Researcher: The target is the protein component of ribonuclease P from Bacillota, and the binder is a nanobody.

Target sequence: MQFKNGIGLKKNQDFKNVYSKGKSHANRLLVIYVLKNKLATNRVGFSVSKKVGNSVVRNRVRRLMRESFRLNCCNICSGYDIIFISRVAAKDADYASIEKAMKSLFKKAAIEIGRSKSDAKPSKQAAH

Starting design: EVQLLESGGGLVQPGGSLRLSCAASGFKIHDYAMSWVRQAPGKGPEWVSGILAHTETAYYADSVKGRFTISRDNSKNTLYLQMNSLRAEDTAVYYCARHKGFSPFGPPDYRGQGTLVTVSS

How does the starting design sit?

Modeller: Every structure and outcome here is computed, and none comes from an experiment. Residues are numbered sequentially along each chain, not by an antibody scheme.

In the binder's CDR2, Leu52 rests against target Tyr19, His54 against Val31 and Arg87, and Thr55 against Ile85. Binder Glu56 hydrogen-bonds to target Ser49 and the backbone of Lys50, while binder Tyr59 lies along a target helix at Lys16 and Tyr19.

In CDR3, Phe102 covers target strand residues Ala26, Val31 and Tyr33. Binder Ser103 hydrogen-bonds to the backbone of target Tyr19, and Phe105 meets target Lys16, Tyr19 and Ser20.

Researcher: What does Thr55Ile do in the binder's CDR2?

Modeller: Computed binding goes up sharply, and this design becomes the running best. Threonine touches only target Ile85, whereas isoleucine also reaches Ser47, Val48 and Ser49. The longer, nonpolar branch probably fills the space where the target's strand runs into a loop.

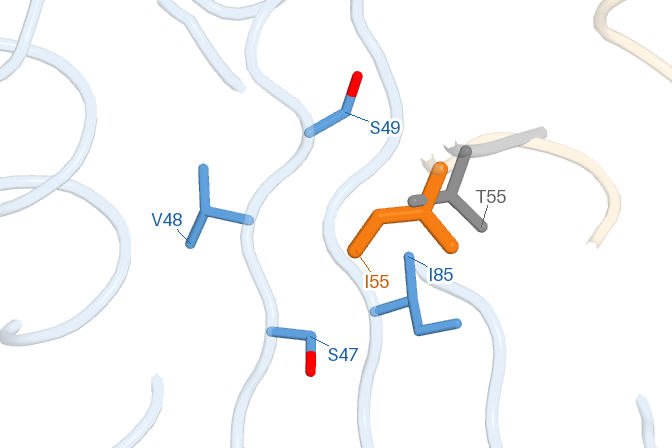
Thr55Ile is shown with the old side chain in gray, the new in orange, and target Ser47, Val48, Ser49 and Ile85 in blue. The close-ups each come from a single predicted structure, whose polar contacts are dashed; the discussion ignores those that don't recur across predictions.

Researcher: With Ile55 in place, what about Phe102Trp in CDR3?

Modeller: That design is far less likely to bind, by the model. In the running best, phenylalanine contacts target Ser24, His25, Ala26, Val31 and Tyr33, and its backbone hydrogen-bonds to Tyr33. Tryptophan yields no reliable placement of the binder. Its double ring may be too big for this patch, so Phe102 stays.

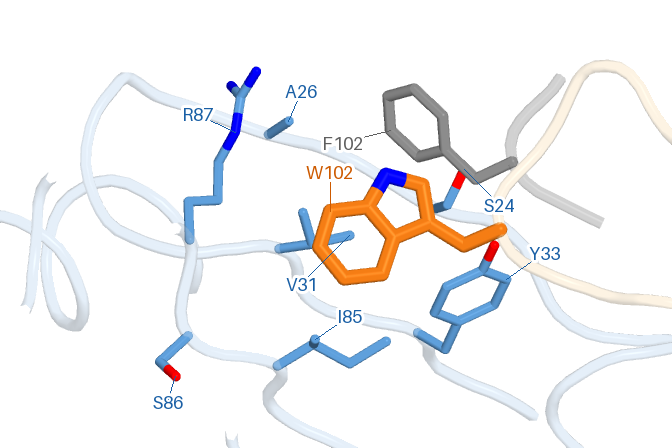
Phe102Trp is shown among target residues including Ser24, Ala26, Val31 and Tyr33.

Researcher: And Ile55Val?

Modeller: It is expected to be a much weaker binder than the running best. Valine, one carbon shorter, keeps target Ser49 and Ile85 but loses Ser47 and Val48. Binder Glu56 also loses its packing against target Ser49, and Phe102 its contact with target Ser24. A new backbone hydrogen bond between binder His54 and Ser49 apparently cannot make up for isoleucine's reach.

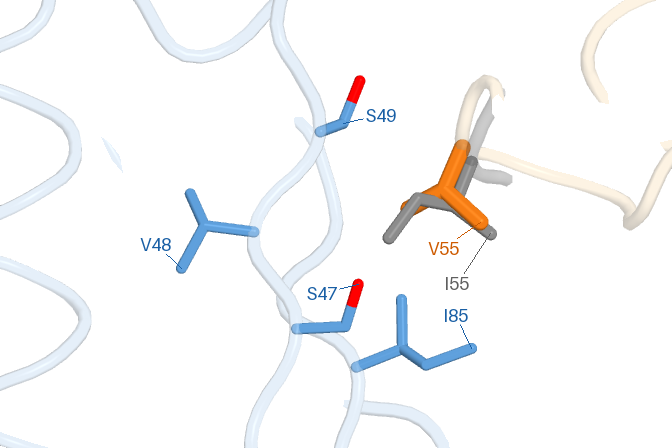
Ile55Val appears beside target Ser47, Val48, Ser49 and Ile85.

Researcher: How does Ser103Asp fare in CDR3?

Modeller: The edit is predicted to be strongly deleterious. Serine's hydroxyl can donate a hydrogen bond to the backbone of target Tyr19, which a charged aspartate side chain cannot. That is a plausible cause, though the modelled complex is too uncertain to confirm it.

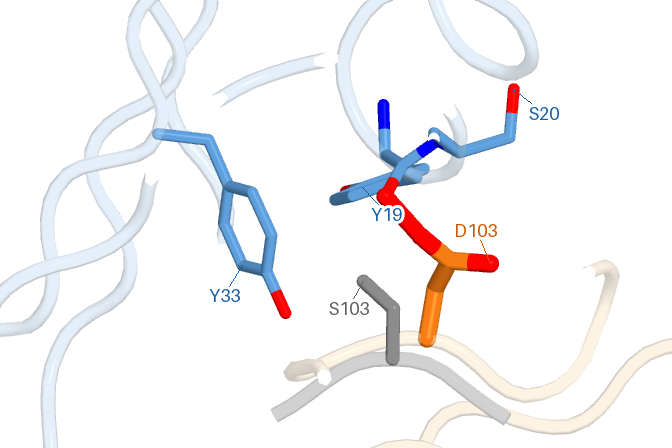
Ser103Asp is drawn with target Tyr19, Ser20 and Tyr33.

Researcher: What happens with Gly101Pro, in the same loop?

Modeller: Computed binding drops steeply, and no dependable pose emerges. The glycine has no steady target contact, so contacts don't explain this. Proline restricts the backbone and may prevent the loop shape that positions binder Phe102 and Ser103.

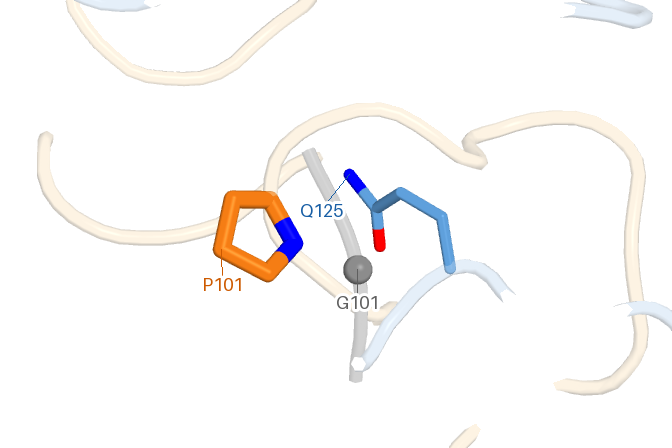
Gly101Pro is laid onto the earlier design's pose, with target Gln125 drawn.

Researcher: What about Leu52Trp in CDR2?

Modeller: By the model, binding becomes much less likely. Leucine sits against target Tyr19, but with tryptophan the binder cannot be placed with confidence. There may be too little room beside the helix for such a bulky ring.

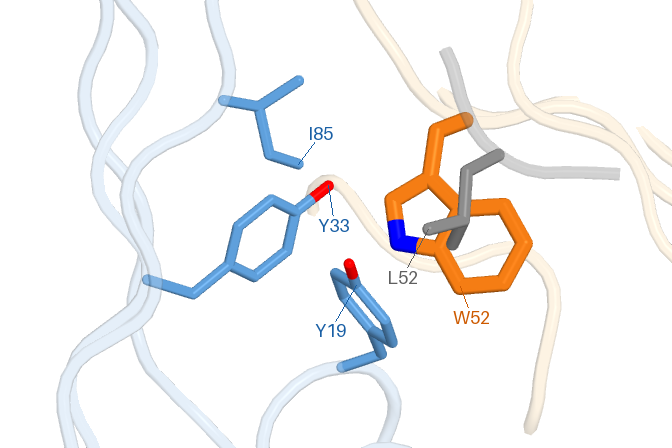
Leu52Trp is shown near target Tyr19, Tyr33 and Ile85.

Researcher: And Leu52Tyr?

Modeller: This is also expected to be a far weaker binder, so Leu52 remains. The leucine contact with target Tyr19 again gives way to an uncertain pose. Tyrosine is smaller than tryptophan, but both are rigid and flat, which may suit this spot poorly.

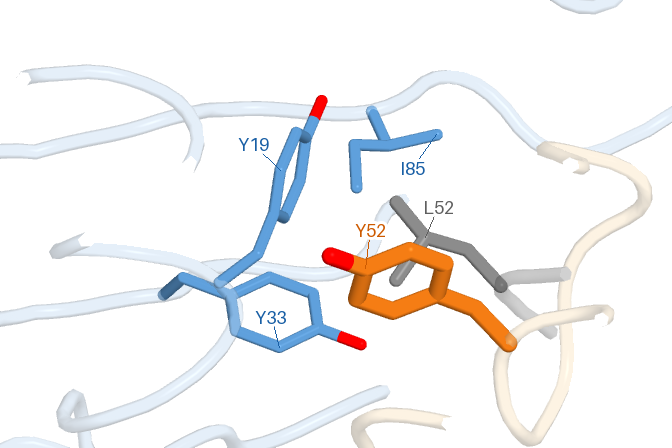
Leu52Tyr appears with target Tyr19, Tyr33 and Ile85.

Researcher: What does Phe102Ile do?

Modeller: Computed binding falls a long way, with no trustworthy structure to inspect. Isoleucine is hydrophobic too, but probably cannot span the target surface from Ser24 to Tyr33 as phenylalanine does. Together with the tryptophan result, this suggests that the patch selects for a particular size and shape.

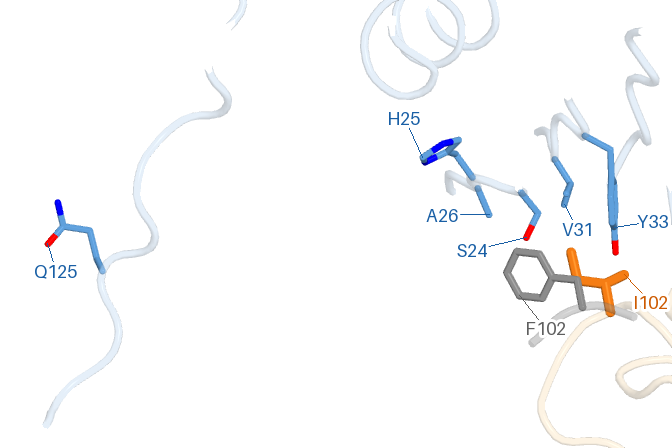
Phe102Ile is drawn among target residues including Ser24, His25, Ala26, Val31 and Tyr33.

Researcher: How about His54Phe in CDR2?

Modeller: It is predicted to be beneficial and joins Ile55 in the running best. Both rings contact target Val31 and Arg87, and elsewhere binder Ser103 now nestles against target Tyr19. Since the ring's partners are unchanged, the reason is an inference: a less polar ring may better suit valine and the hydrocarbon stretch of arginine.

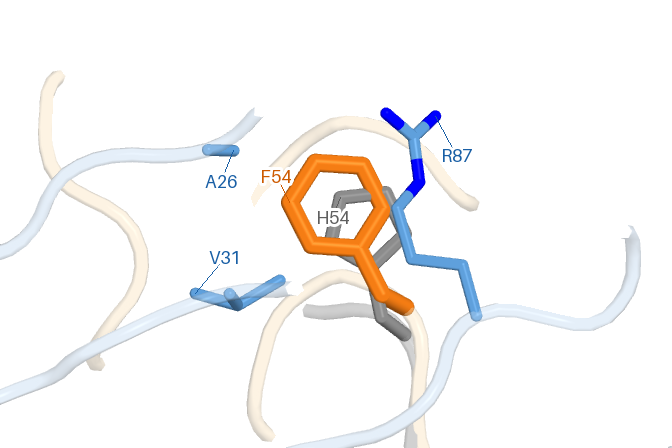
His54Phe is shown beside target Ala26, Val31 and Arg87.

Researcher: On that design, what does Glu56Gln do?

Modeller: Computed binding goes down, so Glu56 is kept. In the running best, glutamate only grazes target Ser49 and Lys51, and glutamine holds no steady contact. Binder His30 gains a contact with Lys51, but Ile55 loses target Ser47 and Val48. The negative charge may help hold CDR2 against this lysine-bearing loop.

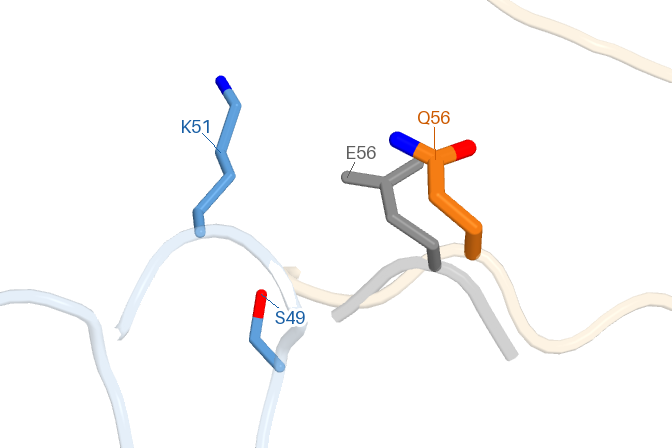
Glu56Gln appears with target Ser49 and Lys51.

Researcher: And His30Asp, in CDR1?

Modeller: The design is more likely to bind, by the model, and becomes the running best. Histidine has no steady target contact, whereas aspartate forms a salt bridge with target Lys51. Pairing that positive charge is the likely source of the gain.

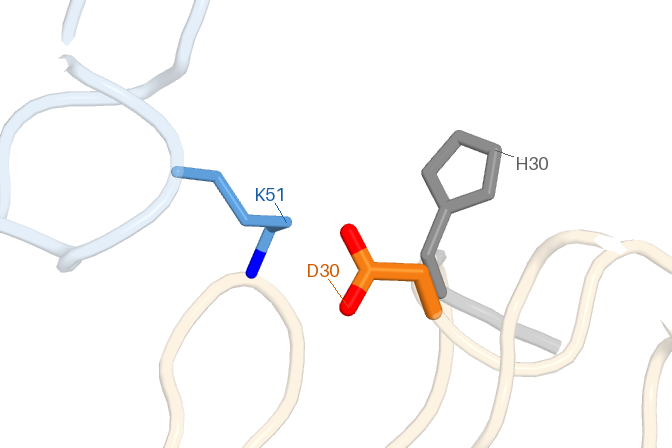
His30Asp is drawn with target Lys51.

Researcher: What comes of Leu52Ile?

Modeller: A weaker binder is expected, and the edit is not carried forward. Either side chain touches target Tyr19, but the surroundings shift. Binder Asp30 gains packing against target Lys51, and Phe54 a backbone hydrogen bond with target Ser49. Meanwhile binder Ile55 loses target Ser47 and Val48, and Glu56 no longer rests against Ser49. Branching closer to the backbone may nudge CDR2 out of position.

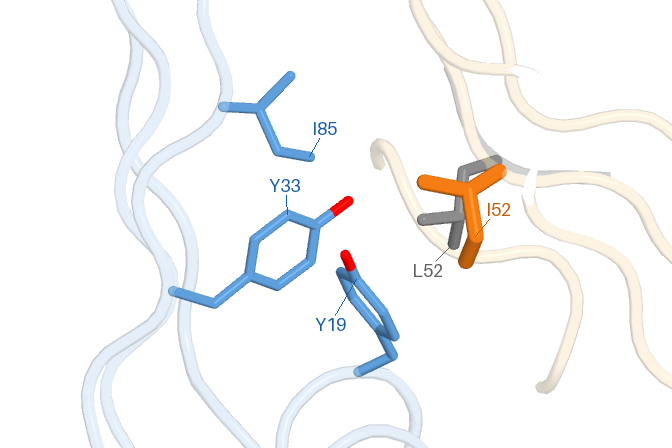
Leu52Ile is shown with target Tyr19, Tyr33 and Ile85.

Researcher: What about Ser103Arg?

Modeller: The model makes this design far less likely to bind. Serine both touches target Tyr19 and hydrogen-bonds to its backbone, while arginine leaves the binder's placement unresolved. A long, positive side chain may be hard to fit here, especially near target Lys21 and Lys23.

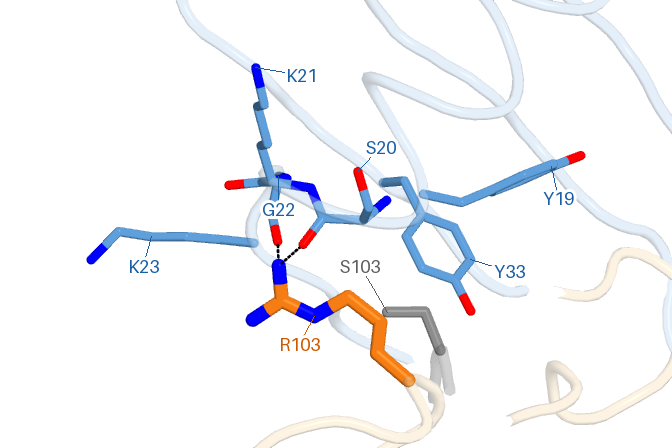
Ser103Arg appears beside target Tyr19, Ser20, Lys21, Gly22, Lys23 and Tyr33.

Researcher: And Ser103Lys?

Modeller: It is predicted to be highly deleterious, so Ser103 stays. Lysine contacts target Tyr19, Ser20 and Tyr33, trading serine's hydrogen bond for bonds to the backbone of Ser20 and Gly22. Binder Asp30, Ile55 and Thr57 gain packing against target Lys51, Tyr19 and Lys16, respectively. However, Ile55 loses target Ser47 and Val48, and binder Glu56 loses its hydrogen bond to Ser49. Accommodating lysine seems to shift the binder, so new contacts need not mean a better fit.

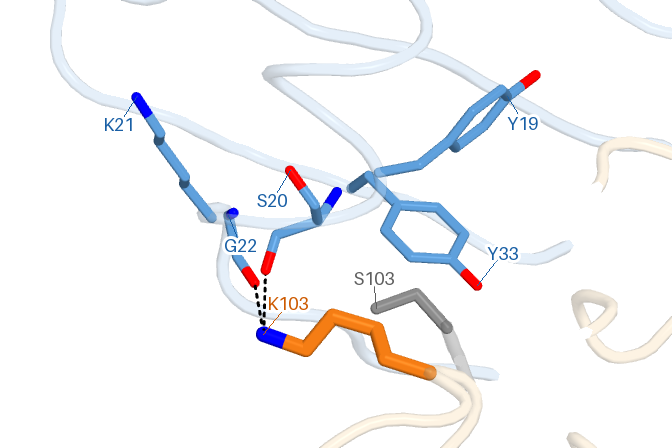
Ser103Lys is drawn with target Tyr19, Ser20, Lys21, Gly22 and Tyr33.

Researcher: How does Ile55Phe fare?

Modeller: Computed binding goes down sharply. Isoleucine fits against target Ser47, Val48, Ser49 and Ile85, while phenylalanine gives no credible pose. The ring probably overfills a space that valine and threonine underfill.

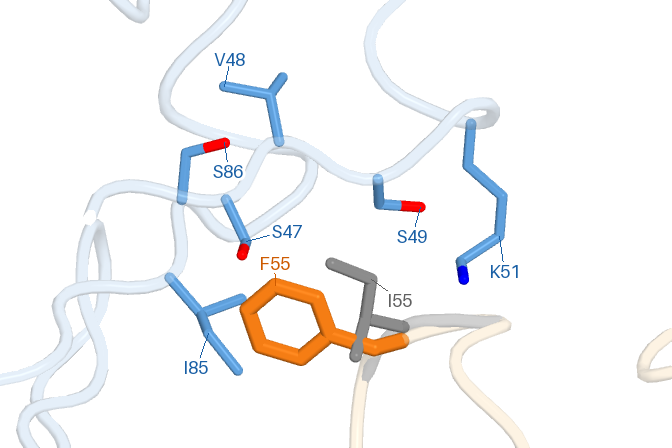
Ile55Phe is laid onto the earlier design's pose, near target residues including Ser47, Val48, Ser49 and Ile85.

Researcher: Which design is best overall?

Modeller: His30Asp+His54Phe+Thr55Ile, which has a confidently predicted interface and is expected to be a much stronger binder than the start.

Its sequence: EVQLLESGGGLVQPGGSLRLSCAASGFKIDDYAMSWVRQAPGKGPEWVSGILAFIETAYYADSVKGRFTISRDNSKNTLYLQMNSLRAEDTAVYYCARHKGFSPFGPPDYRGQGTLVTVSS

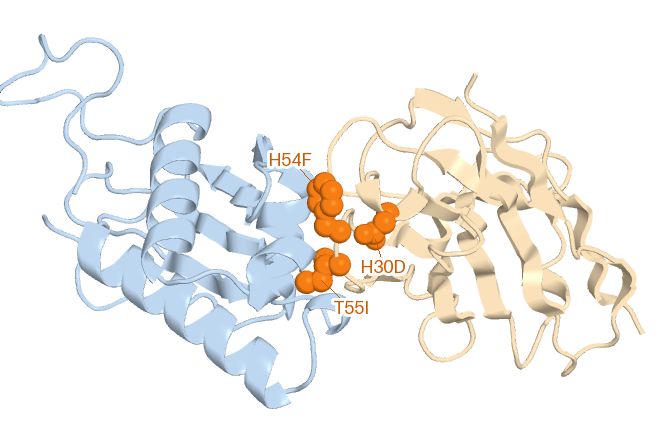
The whole final complex is shown with the target in pale blue, the binder in pale orange, and the side chains that differ from the start as orange spheres.

Researcher: What does this target want from a binder?

Modeller: The predictions favor closely fitted hydrophobic side chains on the binder: isoleucine at 55 against target Ser47 to Ser49 and Ile85, phenylalanine at 54 against Val31 and Arg87, phenylalanine at 102 across the strands, and leucine at 52 against Tyr19. Binder Tyr59 and Phe105 cover the helix, though no edit tests them.

They also favor a small hydrogen-bond donor, serine, at 103, and acidic residues at 30 and 56, both of which form salt bridges with target Lys51 in the best design.

They argue against large aromatics or isoleucine at 52, a shorter or aromatic residue at 55, neutral glutamine at 56, proline at 101, tryptophan or isoleucine at 102, and larger, charged residues at 103.